# Fitting a helical minibinder to a cyanovirin-N domain

How can a helix fit against a surface that mixes greasy side chains, acidic groups and polar backbone? Covering hydrophobic atoms is generally favorable, but polar atoms stripped of water need new partners. The strands and loops of our target, a cyanovirin-N domain-containing protein from leotiomyceta, pose this problem to a 94-residue minibinder that approaches with its third and fourth helices.

Target: MYASKIVASLGLFLGLATATVNVGKDSAGDTVAWIGGESECTNVFIAGNGANPCGINFTLNNGVTFQLVGCGGAGLSLDNGDGSFNSNCQFGEQNLQCGIQQQWSCF

Starting binder: SDVEELARLQQRLEEAESPEEQQRLIEEIFEVLERMEVPEEAEEAFQLHKSLKISLERWAEFWENYDEQERQGFIAWVRRKLADFFEALERAAQ

Predicted complex (target, then binder):
Amino acid sequence: MYASKIVASLGLFLGLATATVNVGKDSAGDTVAWIGGESECTNVFIAGNGANPCGINFTLNNGVTFQLVGCGGAGLSLDNGDGSFNSNCQFGEQNLQCGIQQQWSCF
Amino acid sequence: SDVEELARLQQRLEEAESPEEQQRLIEEIFEVLERMEVPEEAEEAFQLHKSLKISLERWAEFWENYDEQERQGFIAWVRRKLADFFEALERAAQ
Repeated sequence: MYASKIVASLGLFLGLATATVNVGKDSAGDTVAWIGGESECTNVFIAGNGANPCGINFTLNNGVTFQLVGCGGAGLSLDNGDGSFNSNCQFGEQNLQCGIQQQWSCF
Repeated sequence: SDVEELARLQQRLEEAESPEEQQRLIEEIFEVLERMEVPEEAEEAFQLHKSLKISLERWAEFWENYDEQERQGFIAWVRRKLADFFEALERAAQ
């Protein structure tokens, strides 16, 4: 099965465990996430402004469930929905459309 | 139509004052979204439809476990996403 490897040369792919997960804030300060390469306007809600977003399962449009780990610490990481490690997240703020500010990219 | 019903439910959600009424409205909105069909060709509307269904299903199942601040944040997010969805539907109809 090389579908991920073949698609990964494009830098964007959906529905695969290796997809980039972007995390940020919406205009109300909610923590939201979306699949890298998809419009940030199609984000999903993780937690409200002021709430700790870590440890909360969220499911992206590709049907894959994750949770954030390391909130308030030195760095953020992404776990799979079963609690196993998925990836580290890289900090980088970028203002996007739909009132979204990307803050992290996990890959 | 399902779109008109969804718009009425959005208005009722905005006016709802009790957690019990809000929970019921979230469940009704989810049920309407579940039966709606949005063609894949209307790409933006299709993805917003999926985001709404996924998010509402999660919250409908666990609503009582969230505190009031989290519930109100989610309600506000739903209102914005429904507005985005209606706008995407209008763009697809052009």

Every structure and outcome here is a model's prediction, and none comes from experiment. Each mutant carries one swap and is compared with the template, meaning the best design so far.

## Around the target's Phe45

Q: Would swapping the binder's Ser55 to Asn help or hurt the interaction?

A: Help, the model predicts. On helix 3, serine only grazes the target's Val44 and Phe45. The longer asparagine rests against Val44 and hydrogen-bonds to the target's backbone at Asn43 and Phe45. An amide can both donate and accept hydrogen bonds, which probably suits this exposed backbone, although the pose and other contacts also shift. This mutant becomes the template.

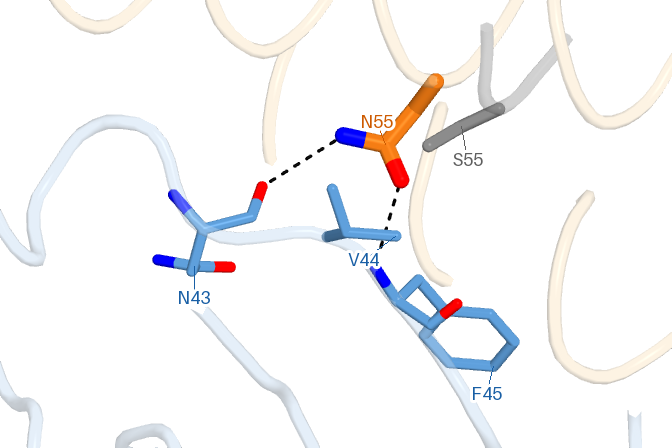
Ser55 to Asn, with the old side chain gray, the new one orange and the target's Asn43, Val44 and Phe45 blue. The close-ups each come from a single predicted structure, whose polar contacts are dashed; a bond that most other predictions lack is treated as absent in the text.

Q: How would binding shift if the binder took on Phe74 to Trp?

A: It would likely weaken. Either ring on helix 4 meets the target's Phe45, but with tryptophan the binder moves and its Asn55 loses the bond to the target's Asn43. The extra bulk may disturb the fit.

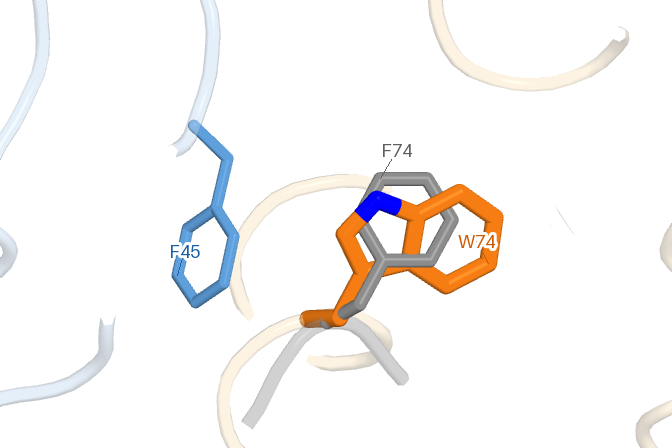
Phe74 to Trp beside the target's Phe45.

Q: What's the likely effect of Gly73 to Tyr on helix 4?

A: Likely a loss in binding. Glycine hardly reaches the target's Phe45, whereas tyrosine lies against Phe45, Gly48 and Asn49 and bonds to the Asn49 backbone. However, the binder shifts and gives up its bond to the target's Asn43, so the added contacts may cost more than they return.

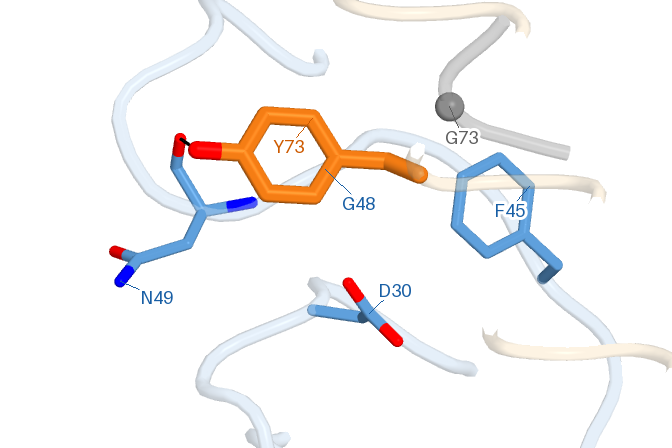
Gly73 to Tyr with the target's Asp30, Phe45, Gly48 and Asn49.

Q: Gain, loss or no change from the binder's Phe74 to Val?

A: A large predicted loss. The model can no longer place the binder reliably. Valine is hydrophobic but short, and presumably cannot replace the ring's contact with the target's Phe45.

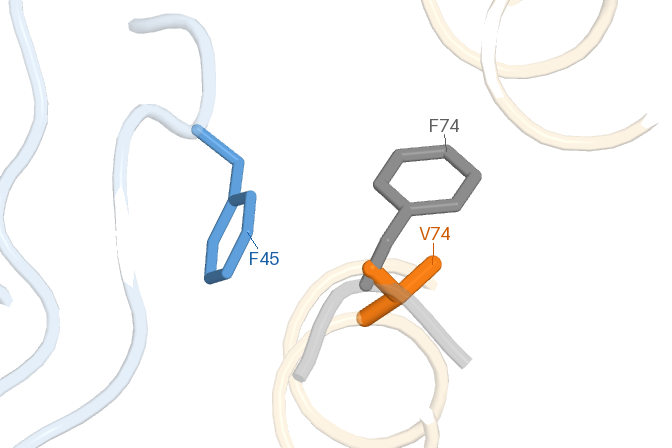
Phe74 to Val beside the target's Phe45.

## Along helices 3 and 4 and their connecting loop

Q: Would Glu70 to Asp be a step forward or backward for this binder?

A: Backward, as predicted binding worsens. On helix 4, glutamate leans on the target's Ile56, while aspartate only brushes it and nearby residues, and the pose shifts. Both carry the same charge, which suggests that reach matters here.

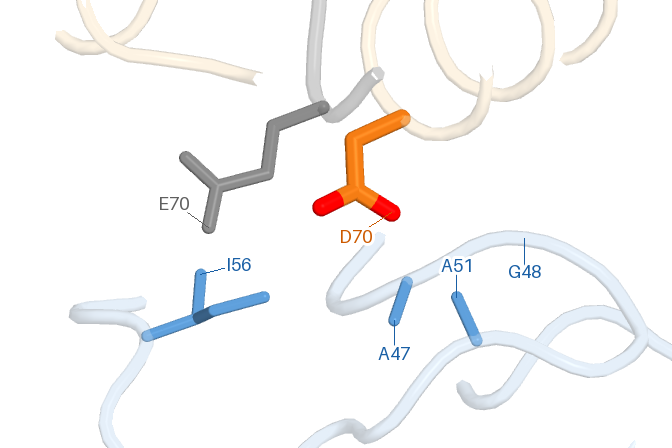
Glu70 to Asp with the target's Ala47, Gly48, Ala51 and Ile56.

Q: What does Glu64 to Arg, on helix 3, do to binding?

A: It enhances predicted binding. Neither residue keeps a steady hold on the target, so contacts do not explain the gain. Reversing the charge might suit a target that is acidic overall, but that is conjecture. Arg64 joins Asn55 in the template.

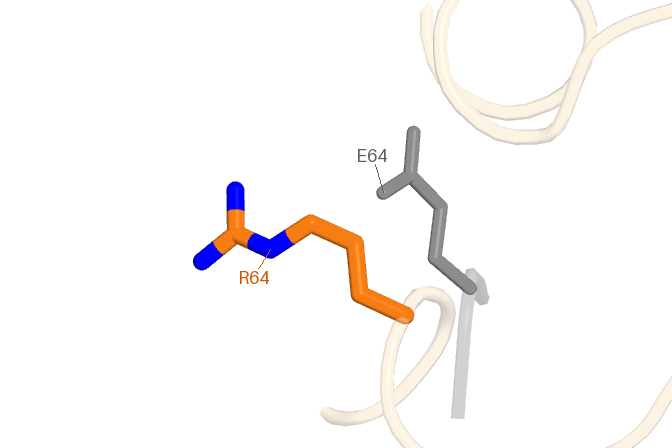
Glu64 to Arg, with no target residue near enough to draw.

Q: Would Arg80 to Glu, on helix 4, help or hurt?

A: Hurt badly, by prediction. Arginine touches the target's Ala28 and forms a salt bridge with its Asp30. The mutant has no dependable pose, plausibly because glutamate turns that attraction into repulsion.

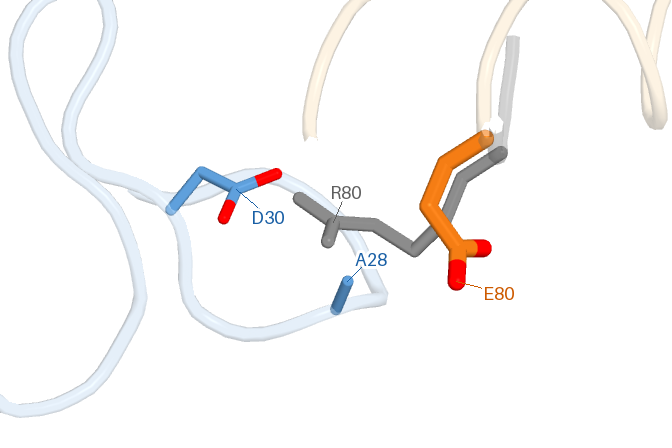
Arg80 to Glu, laid onto the earlier design's pose, with the target's Ala28 and Asp30.

Q: How would binding shift with Tyr66 to Trp in the binder's loop?

A: It would likely weaken sharply. Tyrosine hydrogen-bonds to the target's backbone at Asn57. Tryptophan, which has no hydroxyl, settles against the target's Phe45 instead, and in the altered pose the binder's Trp59 loses its hold on that residue. The two tryptophans may compete for one surface.

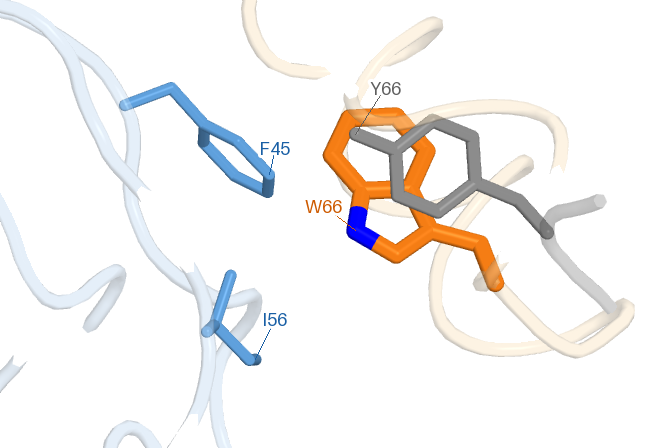
Tyr66 to Trp, with the old binder laid onto the new pose, near the target's Phe45 and Ile56.

## Helix 3 against the target's loop and strand

Q: What's the likely effect of the binder's Gln47 to Met?

A: A loss in modelled binding. Glutamine sits against the target's Cys41, and methionine meets neighboring Thr42 instead. This loop may prefer a neutral, polar partner, though so small a change in contacts explains little.

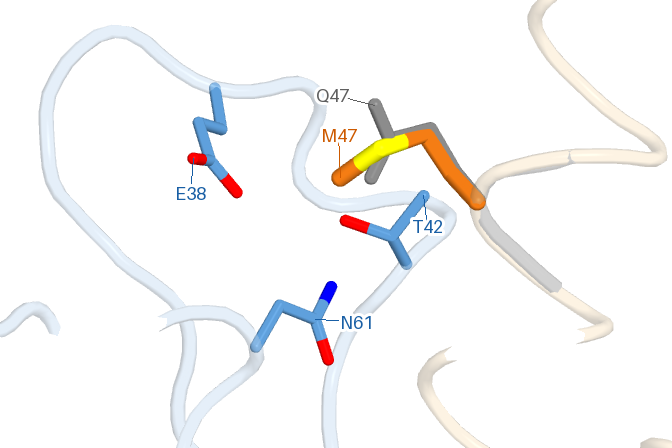
Gln47 to Met, with the old binder laid onto the new pose, near the target's Glu38, Thr42 and Asn61.

Q: Gain, loss or no change from the binder's Gln47 to Asp?

A: A large computed loss. Aspartate also trades the target's Cys41 for Thr42, but now the binder shifts and its Asn55 loses its bonds to the target's backbone. New contacts on helix 4 apparently cannot compensate. A short, charged side chain seems an even poorer substitute than methionine.

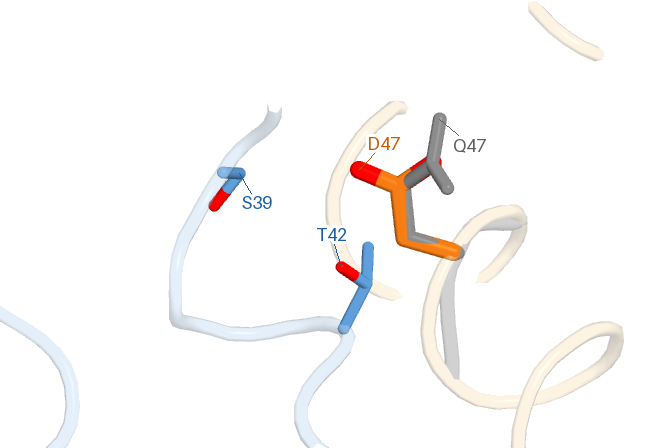
Gln47 to Asp, with the old binder laid onto the new pose, near the target's Ser39 and Thr42.

Q: Would Asn55 to Phe move this binder forward or backward?

A: Far backward, the model predicts, and no convincing pose emerges. A phenyl ring cannot make asparagine's hydrogen bonds to the target's Asn43 and Phe45, and it may crowd that backbone too.

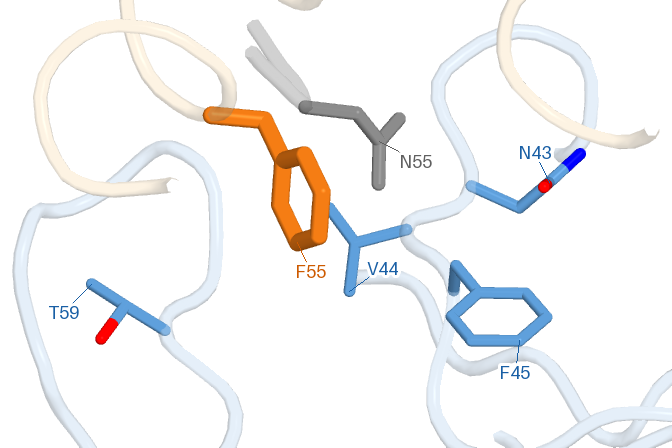
Asn55 to Phe with the target's Asn43, Val44, Phe45 and Thr59.

Q: What does the binder's Trp59 to Asn do to binding?

A: It greatly impairs predicted binding. Tryptophan does double duty, covering the target's Phe45 and Ile56 while hydrogen-bonding to the Phe45 backbone. Asparagine makes no lasting contact, and the pose shifts. The amide that serves position 55 is probably too small here.

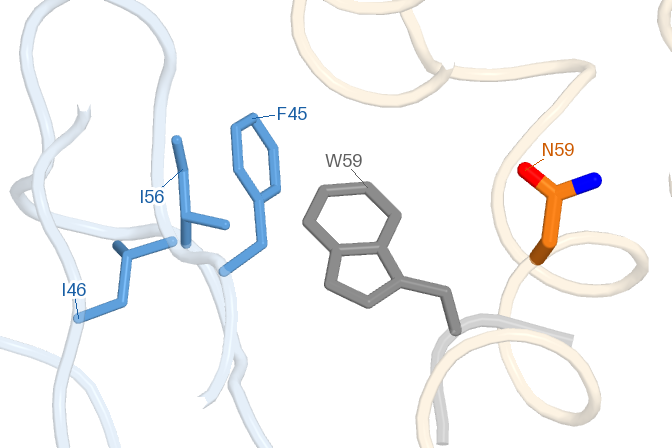
Trp59 to Asn with the target's Phe45, Ile46 and Ile56.

## The contact face of helix 4

Q: With Arg64 now in the template, would Glu70 to Asp help or hurt?

A: Hurt, and this time the predicted loss is large. The shorter side chain again only skims the target's Ile56. As the binder moves, its Asn55 and Trp59 lose bonds to the target's Asn43 and Phe45, respectively, suggesting that a small trim can unsettle the neighboring helix.

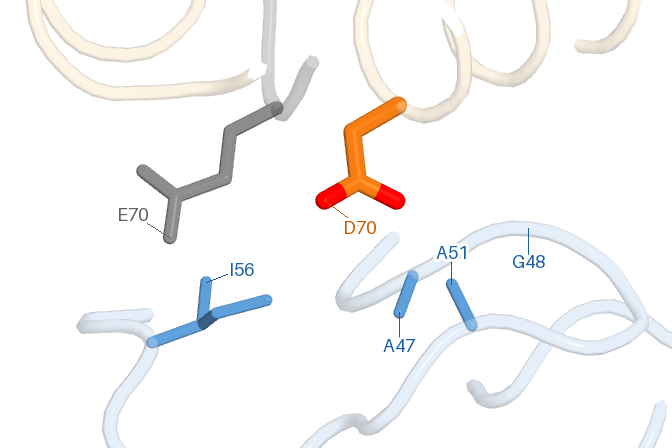
Glu70 to Asp near the target's Ala47, Gly48, Ala51 and Ile56.

Q: How would binding shift if the binder took on Phe74 to Ile?

A: It would likely weaken greatly. As with valine, the model finds no reliable placement. Since tryptophan also falls short, the spot beside the target's Phe45 appears to select for size and shape as well as greasiness.

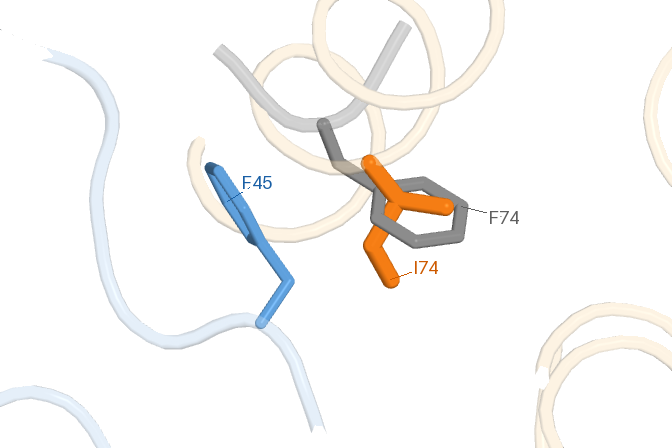
Phe74 to Ile beside the target's Phe45.

Q: What's the likely effect of the binder's Trp77 to Gln?

A: A steep drop in expected binding. Tryptophan lies against the target's Phe45, and without it the pose becomes uncertain. Flexible, polar glutamine presumably cannot supply the same broad, flat surface.

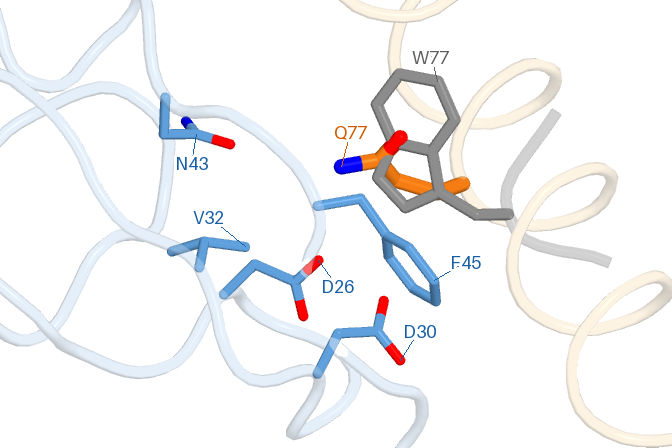
Trp77 to Gln with the target's Asp26, Asp30, Val32, Asn43 and Phe45.

## Between the target's Thr42 and Asn61

Q: Gain, loss or no change from Ile54 to Gln on helix 3?

A: A predicted gain. Isoleucine simply rests against the target's Asn61. Glutamine keeps that contact, reaches the target's Val44, and hydrogen-bonds to both Asn61 and the Thr42 backbone. Bridging these loops seems to outweigh the packing lost by the binder's Gln47, Lys50 and Arg80. The swap is kept.

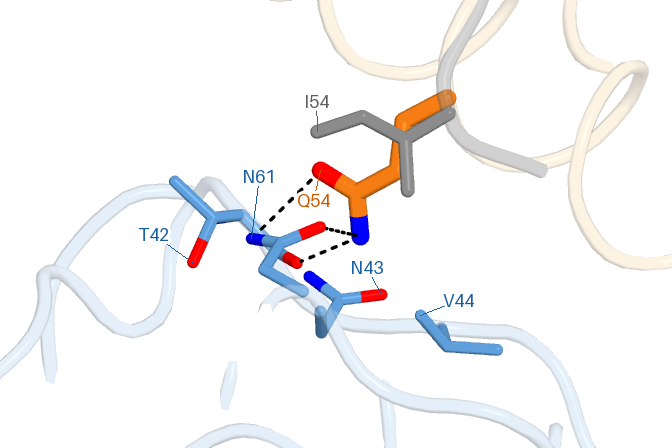
Ile54 to Gln with the target's Thr42, Asn43, Val44 and Asn61.

## The whole interface

The best design combines Ser55 to Asn, Glu64 to Arg and Ile54 to Gln. Its interface is confidently modelled, and its predicted binding is far better than that of the start.

Final binder: SDVEELARLQQRLEEAESPEEQQRLIEEIFEVLERMEVPEEAEEAFQLHKSLKQNLERWAEFWRNYDEQERQGFIAWVRRKLADFFEALERAAQ

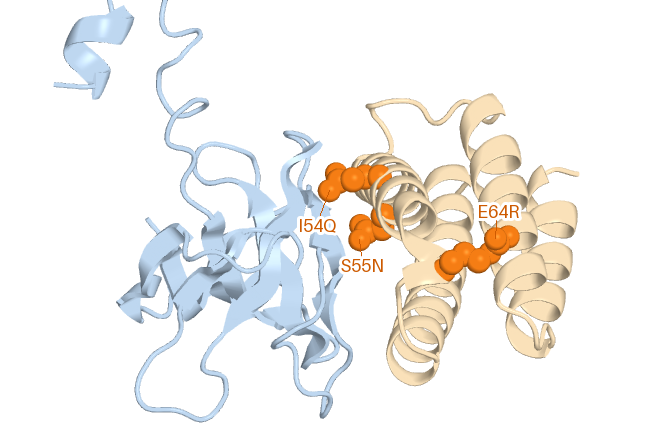
The final complex, with the target pale blue, the binder pale orange and the side chains that differ from the start as orange spheres.

What does this target want from a binder? The predictions favor amides at binder positions 54 and 55, where glutamine and asparagine pair with the target's backbone. Around the target's Phe45 they favor aromatic rings: tryptophan at 59 and 77, and phenylalanine at 74.

Farther out, they favor the binder's Tyr66 for its hydrogen bond, Glu70 for its reach to the target's Ile56, and Arg80 opposite the target's Asp30. The binder's Gln47 and Arg64 are also preferred, for less clear reasons.

The predictions argue against shrinking the aromatic residues, shortening Glu70, placing acids at 47 or 80, and adding bulky rings at 55 or 73 or larger ones at 66 or 74. They favor new contacts that leave the existing hydrogen bonds to the target's backbone intact.